User: The target is a DUF6998 domain-containing protein from Alphaproteobacteria.

Target sequence: MAIADELRRRGITRSHNSPTGDLAEYLFCRAYDWQQAPNSEKSFDATMPTGEKVQIKACRLAHGKTSRQLSAIRNLESGAFQWLGGILFSHDYQVLKAALIPLVFVLTHATRSKHTNSRTFHLRDAVWDDPTVRDVTDDIRAARADIDGDTV

Starting minibinder: MRRRRLSRRSRRRRRRLRKYLRLFRIAEAGGPGAREAERESAKLFASFSQDEKAEAFRLIFEYMASQ

Reply: All structures and binding outcomes here are computed predictions, not measurements.

User: What does mutating the binder's alanine 42 to serine, lysine 43 to glutamate and phenylalanine 61 to isoleucine do to affinity?

Reply: It greatly reduces predicted affinity, so the start remains the running best. On the binder's third helix, Ile61 keeps target Arg144 and Ile147 but loses Leu23 and Tyr93, which the larger ring reaches. Positions 42 and 43 make little or no contact either way. Lost packing may be responsible, though no mutation is isolated.

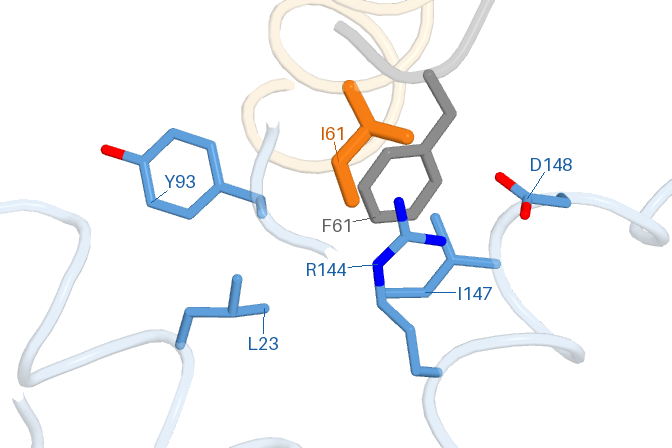
Phenylalanine 61 to isoleucine (old side chain gray, new orange), with target Leu23, Tyr93, Arg144 and Ile147 in blue. Here and below, any dashes link polar atoms that lie close in one sampled model; the text goes by what most predictions agree on, which may be fewer bonds.

User: How does binding shift with alanine 42 to serine, isoleucine 60 to methionine, phenylalanine 61 to isoleucine and methionine 64 to serine?

Reply: Predicted binding shifts upward, making this the running best. Met60 reaches beyond target Tyr93 to Pro19 and Leu23, and Ile61 retains Tyr93. Ser64 trades packing against target His91 and Asp92 for Tyr93 and a hydrogen bond to Arg60. Binder Phe24 loses target Tyr93, and binder Lys53 loses target Tyr26. Flexible methionine may cover what the smaller Ile61 leaves open.

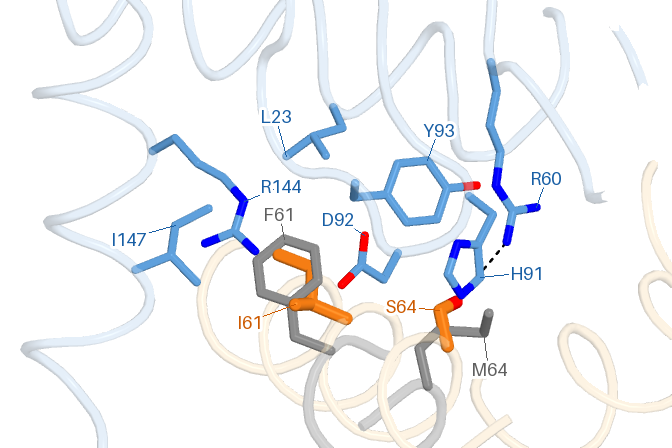
Phenylalanine 61 to isoleucine and methionine 64 to serine, near target Arg60, Tyr93 and Ile147.

User: How would leucine 21 to methionine, glutamate 38 to aspartate and phenylalanine 45 to valine change engagement?

Reply: They strengthen modelled engagement and are carried forward. On the second helix, Asp38 settles against target Ser18, which glutamate only grazes, and Val45 retains target Asp22. Met21 makes no lasting contact. Binder Ser42 gains a hydrogen bond to Asp22 and binder Lys53 regains target Tyr26, suggesting better seating.

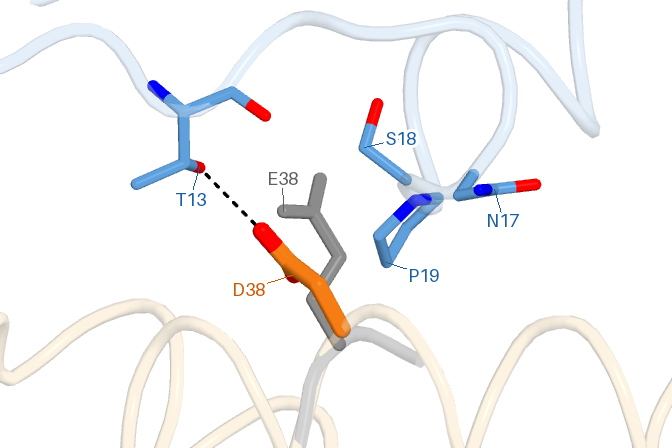
Glutamate 38 to aspartate beside target Ser18, with the old binder overlaid on the new pose.

User: Better, worse or tie: glutamate 28 to arginine, glutamine 50 to methionine, phenylalanine 57 to tryptophan and isoleucine 61 to methionine?

Reply: Far worse in prediction, with no reliable bound arrangement. In the running best, first-helix Glu28 forms a salt bridge with target Arg60, and third-helix Phe57 lies against target Asp22, Leu23 and Tyr26. Charge repulsion and altered ring fit are both plausible causes.

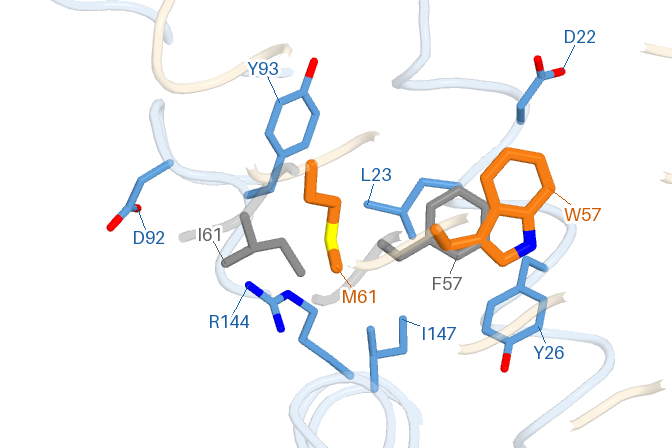
Phenylalanine 57 to tryptophan and isoleucine 61 to methionine, near target Leu23, Tyr26 and Tyr93.

User: Does the binder hold on more tightly with glutamate 28 to serine, methionine 60 to alanine and serine 64 to phenylalanine?

Reply: Seemingly not; its predicted grip loosens sharply. The salt bridge and hydrogen bond to target Arg60 disappear, and Ala60 exchanges target Leu23 and Tyr93 for Pro19. The binder shifts, and Phe64's packing against target Pro19, Arg60 and Tyr93 apparently cannot compensate.

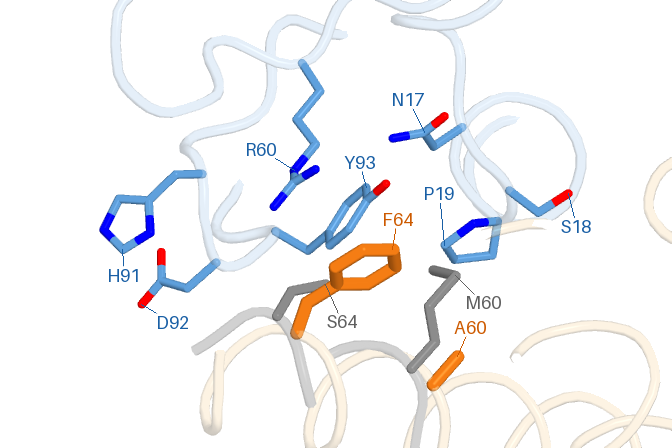
Serine 64 to phenylalanine and methionine 60 to alanine, near target Pro19, Arg60 and Tyr93.

User: What do aspartate 38 to serine, glutamate 40 to arginine and alanine 46 to asparagine do to affinity?

Reply: They leave predicted affinity about the same and are not kept. Ser38 swaps contact with target Ser18 for a hydrogen bond to the Asn17 backbone, perhaps an even trade. Position 40 stays uninvolved, and Asn46 only skims the target.

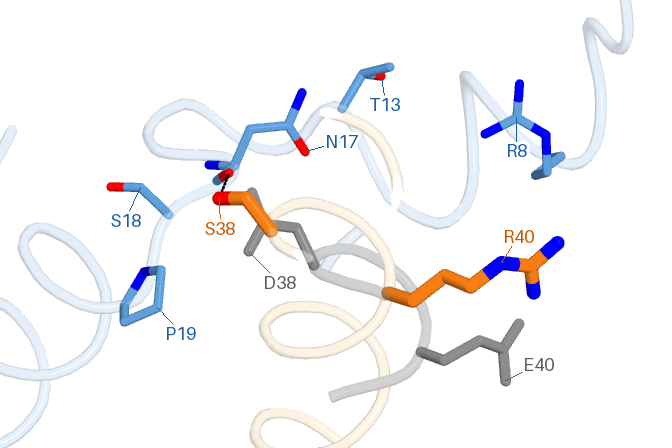
Aspartate 38 to serine and glutamate 40 to arginine, with target Asn17 and Ser18.

User: How does binding shift with arginine 35 to lysine, aspartate 38 to glutamate and phenylalanine 57 to leucine?

Reply: It shifts far downward in the prediction, which finds no dependable placement. The first two mutations conserve charge, so suspicion falls on removing the aromatic ring from target Leu23 and Tyr26.

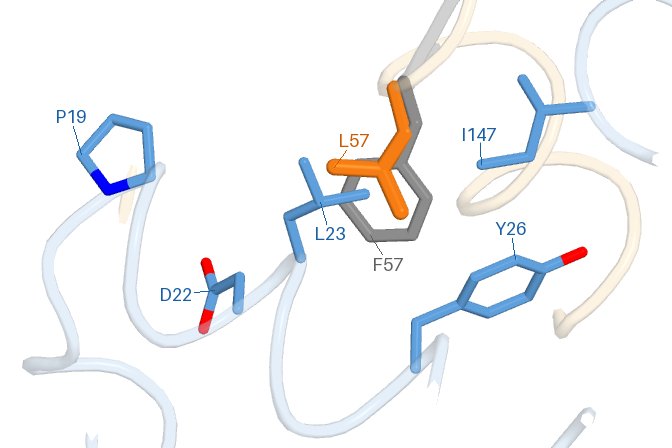
Phenylalanine 57 to leucine, near target Asp22, Leu23 and Tyr26.

User: How would aspartate 38 to serine, glutamate 40 to arginine and alanine 54 to valine change engagement?

Reply: Expected engagement is essentially unchanged, so the running best stands. Ser38 again bonds to the target's Asn17 backbone, and the larger Val54 presses against target Tyr26 and Ile147. However, binder Lys53 loses Tyr26, and binder Arg58 switches from packing against Ile147 to hydrogen bonding with its backbone. Gains and losses may cancel.

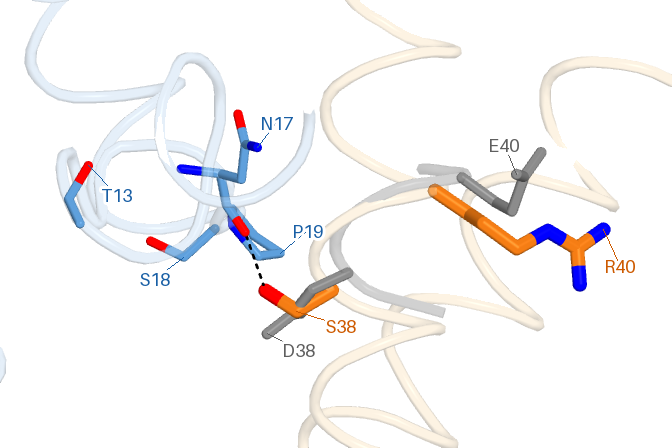
Aspartate 38 to serine and glutamate 40 to arginine, with target Asn17, Ser18 and Pro19.

User: Is the hold tighter with arginine 35 to aspartate, phenylalanine 57 to glutamate and isoleucine 61 to valine?

Reply: Seemingly not; the modelled grip is much looser. The binder docks differently: Glu57 moves to target Ala62 through Lys65, Val61 meets target Leu61, and Asp35 pairs with target Arg124. A carboxylate probably suits Phe57's site poorly, between hydrophobic side chains and acidic target Asp22.

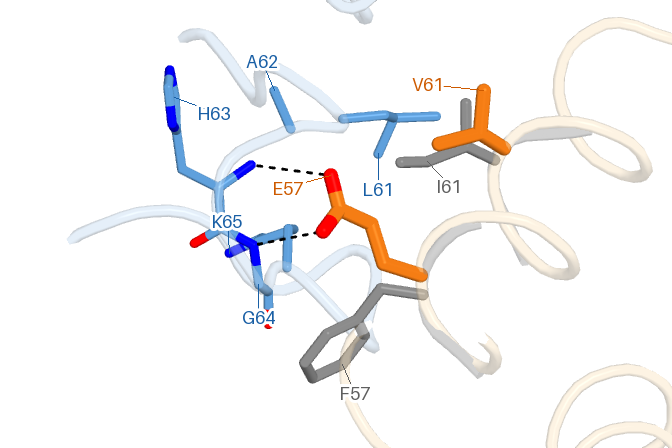
Phenylalanine 57 to glutamate and isoleucine 61 to valine, near target Leu61 through Lys65, with the old binder overlaid on the new pose.

User: What do arginine 35 to alanine, aspartate 38 to leucine and glutamine 50 to asparagine do to the grip?

Reply: The predicted grip stays similar, and nothing is adopted. Leu38 keeps target Ser18 and adds Pro19, while binder positions 35 and 50 have only glancing contacts to lose. Position 38 apparently does not require a charge.

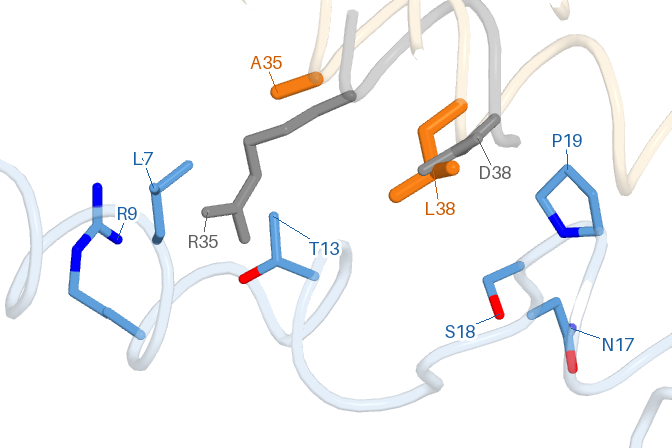
Aspartate 38 to leucine and arginine 35 to alanine, with target Leu7, Ser18 and Pro19.

User: What happens to affinity with aspartate 38 to asparagine, serine 42 to valine, phenylalanine 57 to glutamine and isoleucine 61 to methionine?

Reply: Computed affinity drops steeply, and no convincing complex forms. Valine lacks the hydroxyl that Ser42 offers target Asp22, and glutamine puts a polar amide in place of the ring against target Leu23. Either could contribute.

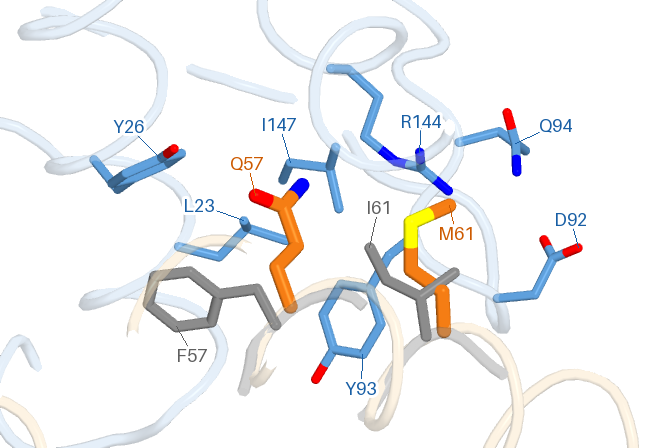
Phenylalanine 57 to glutamine and isoleucine 61 to methionine, overlaid on the earlier pose near target Leu23, Tyr26 and Tyr93.

User: How does binding shift with arginine 35 to isoleucine, phenylalanine 57 to tryptophan and arginine 58 to alanine?

Reply: Predicted binding shifts far downward, leaving the placement uncertain. Alanine removes the long side chain resting on target Ile147. Both trials with Trp57 fare badly, suggesting that aromatic character alone is insufficient there.

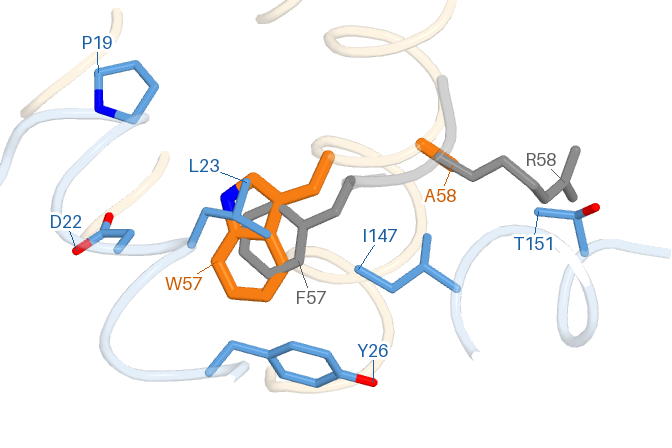
Phenylalanine 57 to tryptophan and arginine 58 to alanine, near target Tyr26 and Ile147.

User: How would glutamate 28 to tryptophan, arginine 35 to tyrosine, isoleucine 61 to glutamate and serine 64 to histidine change engagement?

Reply: They greatly weaken modelled engagement, and no trustworthy pose emerges. Both polar partners of target Arg60 are replaced, and a charge supplants the hydrophobic side chain against target Tyr93 and Ile147. Their separate costs are unknown.

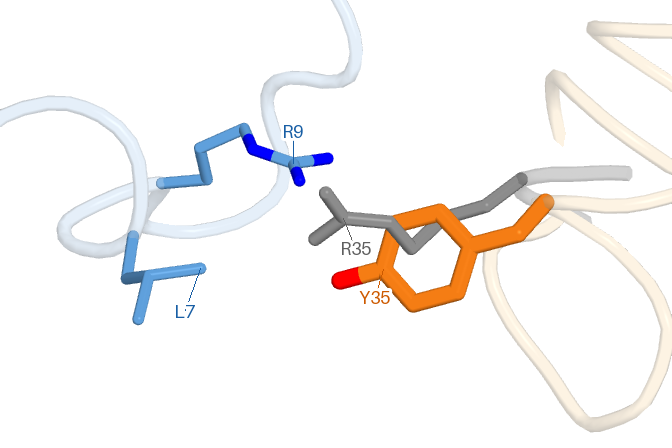
Arginine 35 to tyrosine, overlaid on the earlier pose near target Leu7 and Arg9.

User: Better, worse or tie: arginine 35 to tryptophan, aspartate 38 to tyrosine, isoleucine 61 to leucine and glutamine 67 to valine?

Reply: Worse, as predicted. Trp35 gains target Leu7, Tyr38 moves from target Ser18 to Pro19, Leu61 keeps isoleucine's partners, and terminal Val67 has none. The binder shifts and Ser64 loses its hydrogen bond to target Arg60, so the added bulk may disturb the seating.

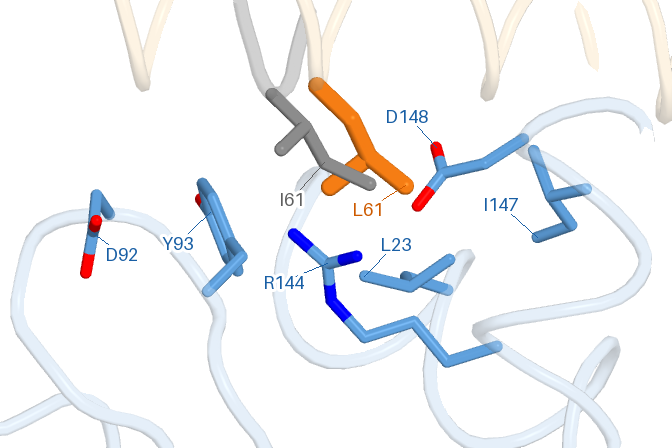
Isoleucine 61 to leucine, near target Tyr93, Arg144 and Ile147.

User: Is the hold tighter with tyrosine 20 to phenylalanine, phenylalanine 57 to leucine and arginine 58 to aspartate?

Reply: Seemingly not; the computed grip loosens greatly. In a different pose, Leu57 touches target Pro19 and Leu23 but loses Asp22 and Tyr26, Asp58 leaves target Ile147 for Ala4, and Phe20 finds no stable partner. The third helix appears to lose its anchor.

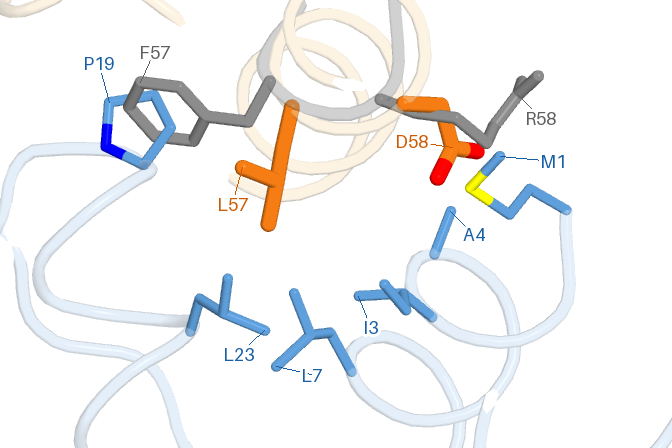
Phenylalanine 57 to leucine and arginine 58 to aspartate, near target Ala4, Pro19 and Leu23, with the old binder overlaid on the new pose.

User: What do tyrosine 20 to tryptophan, aspartate 38 to glutamate and phenylalanine 57 to aspartate do to affinity?

Reply: They sharply reduce expected affinity, with no well-defined docking. Aspartate is probably too short and polar to reproduce Phe57's packing, and it may repel target Asp22.

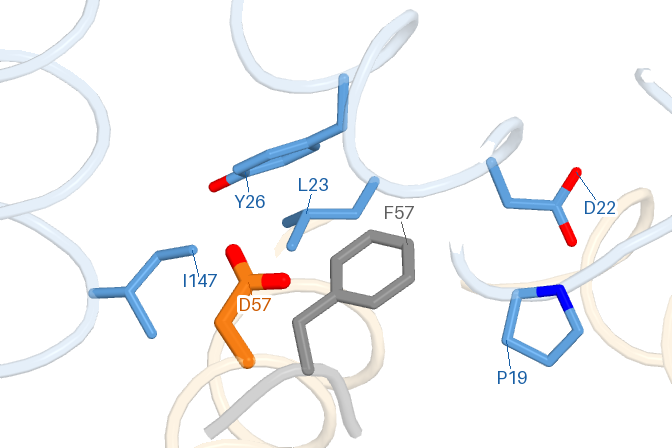
Phenylalanine 57 to aspartate, overlaid on the earlier pose near target Asp22, Leu23 and Tyr26.

User: How does binding shift with lysine 53 to valine, phenylalanine 57 to histidine and arginine 58 to methionine?

Reply: Far downward in prediction, again without a reliable pose. The original side chains together cover target Asp22, Leu23, Tyr26 and Ile147. Histidine's smaller, more polar ring may fit poorly, though the neighboring mutations could share the blame.

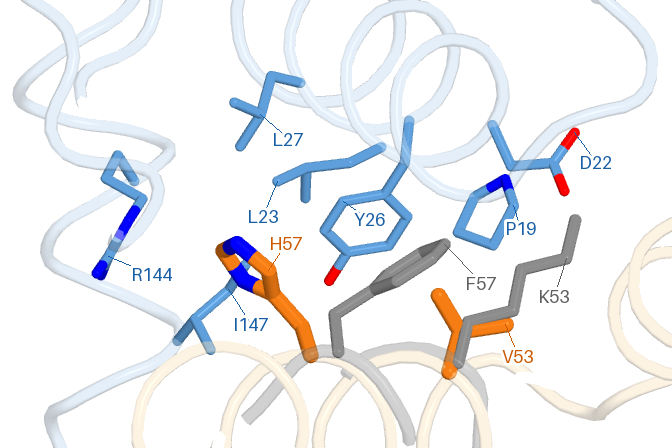
Phenylalanine 57 to histidine and lysine 53 to valine, overlaid on the earlier pose near target Leu23 and Tyr26.

User: How would tyrosine 20 to phenylalanine, arginine 35 to alanine, serine 42 to alanine and serine 64 to asparagine change engagement?

Reply: They greatly weaken predicted engagement. The serines' hydrogen bonds to target Asp22 and Arg60 vanish, the binder shifts, and its Asp38 leaves target Ser18. Binder Phe20, Gln50 and Ala54 gain contacts with target Pro19, Gln36 and Tyr26 respectively, apparently without compensating. The small hydroxyl side chains may help position the helices.

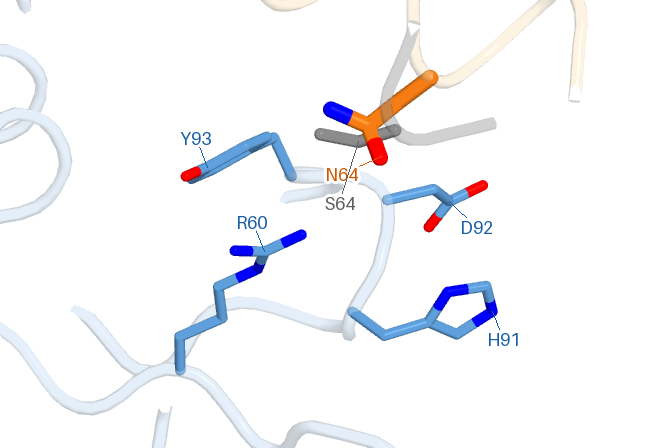
Serine 64 to asparagine, near target Arg60, Asp92 and Tyr93.

User: Better, worse or tie: tyrosine 20 to phenylalanine, aspartate 38 to glutamate and serine 41 to alanine?

Reply: Better in prediction, and it becomes the running best. Phe20 rests against target Pro19, which tyrosine only brushes, while the longer Glu38 adds a hydrogen bond to target Ser18. Position 41 remains marginal. Binder Ser42 and Ala46 also gain packing against target Ser18 and Ser15 respectively, suggesting a closer fit along that loop.

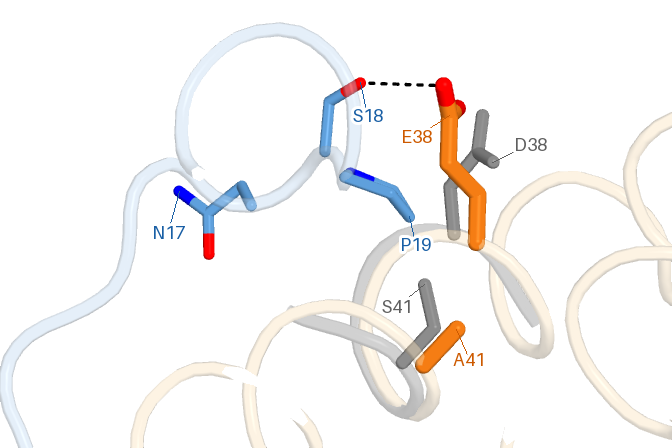
Aspartate 38 to glutamate and serine 41 to alanine, near target Ser18 and Pro19, with the old binder overlaid on the new pose.

User: Which design is best overall, and what does this target want?

Reply: That latest design, predicted to bind far better than the start: MRRRRLSRRSRRRRRRLRKFMRLFRIAEAGGPGAREAEREASKLVASFSQDEKAEAFRLMIEYSASQ

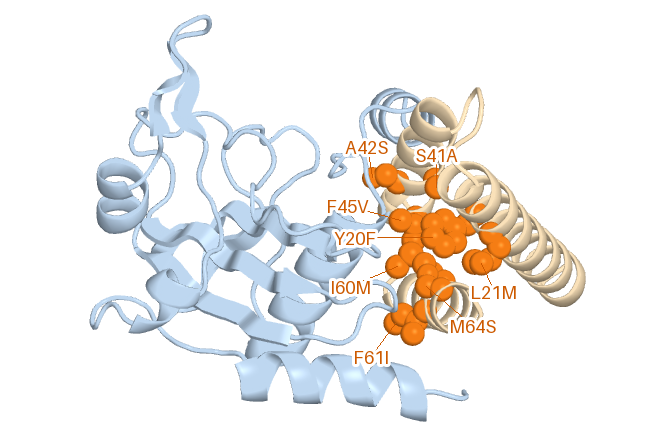
The final complex, with the target pale blue, the binder pale orange and side chains differing from the start as orange spheres.

Because the mutations come in groups, individual preferences are inferences. The predictions favor a hydrophobic third helix: Phe57 against target Asp22, Leu23 and Tyr26, Met60 spanning target Leu23 and Tyr93, and Ile61 against target Tyr93, Arg144 and Ile147, flanked by the binder's long Lys53 and Arg58.

Around this core, they favor aromatic Phe20 and Phe24 on target Pro19, acidic Glu28 opposite target Arg60, and hydrogen bonds from Glu38 and Ser42 to the target's Asn17 to Asp22 stretch. Small Ser64 suits target Tyr93, although its bond to Arg60 is absent from the final model.

They disfavor stripping away these polar partners, enlarging position 64 or putting acidic side chains in the core. Above all, they favor keeping Phe57, since every trial that replaces it is predicted to bind far worse.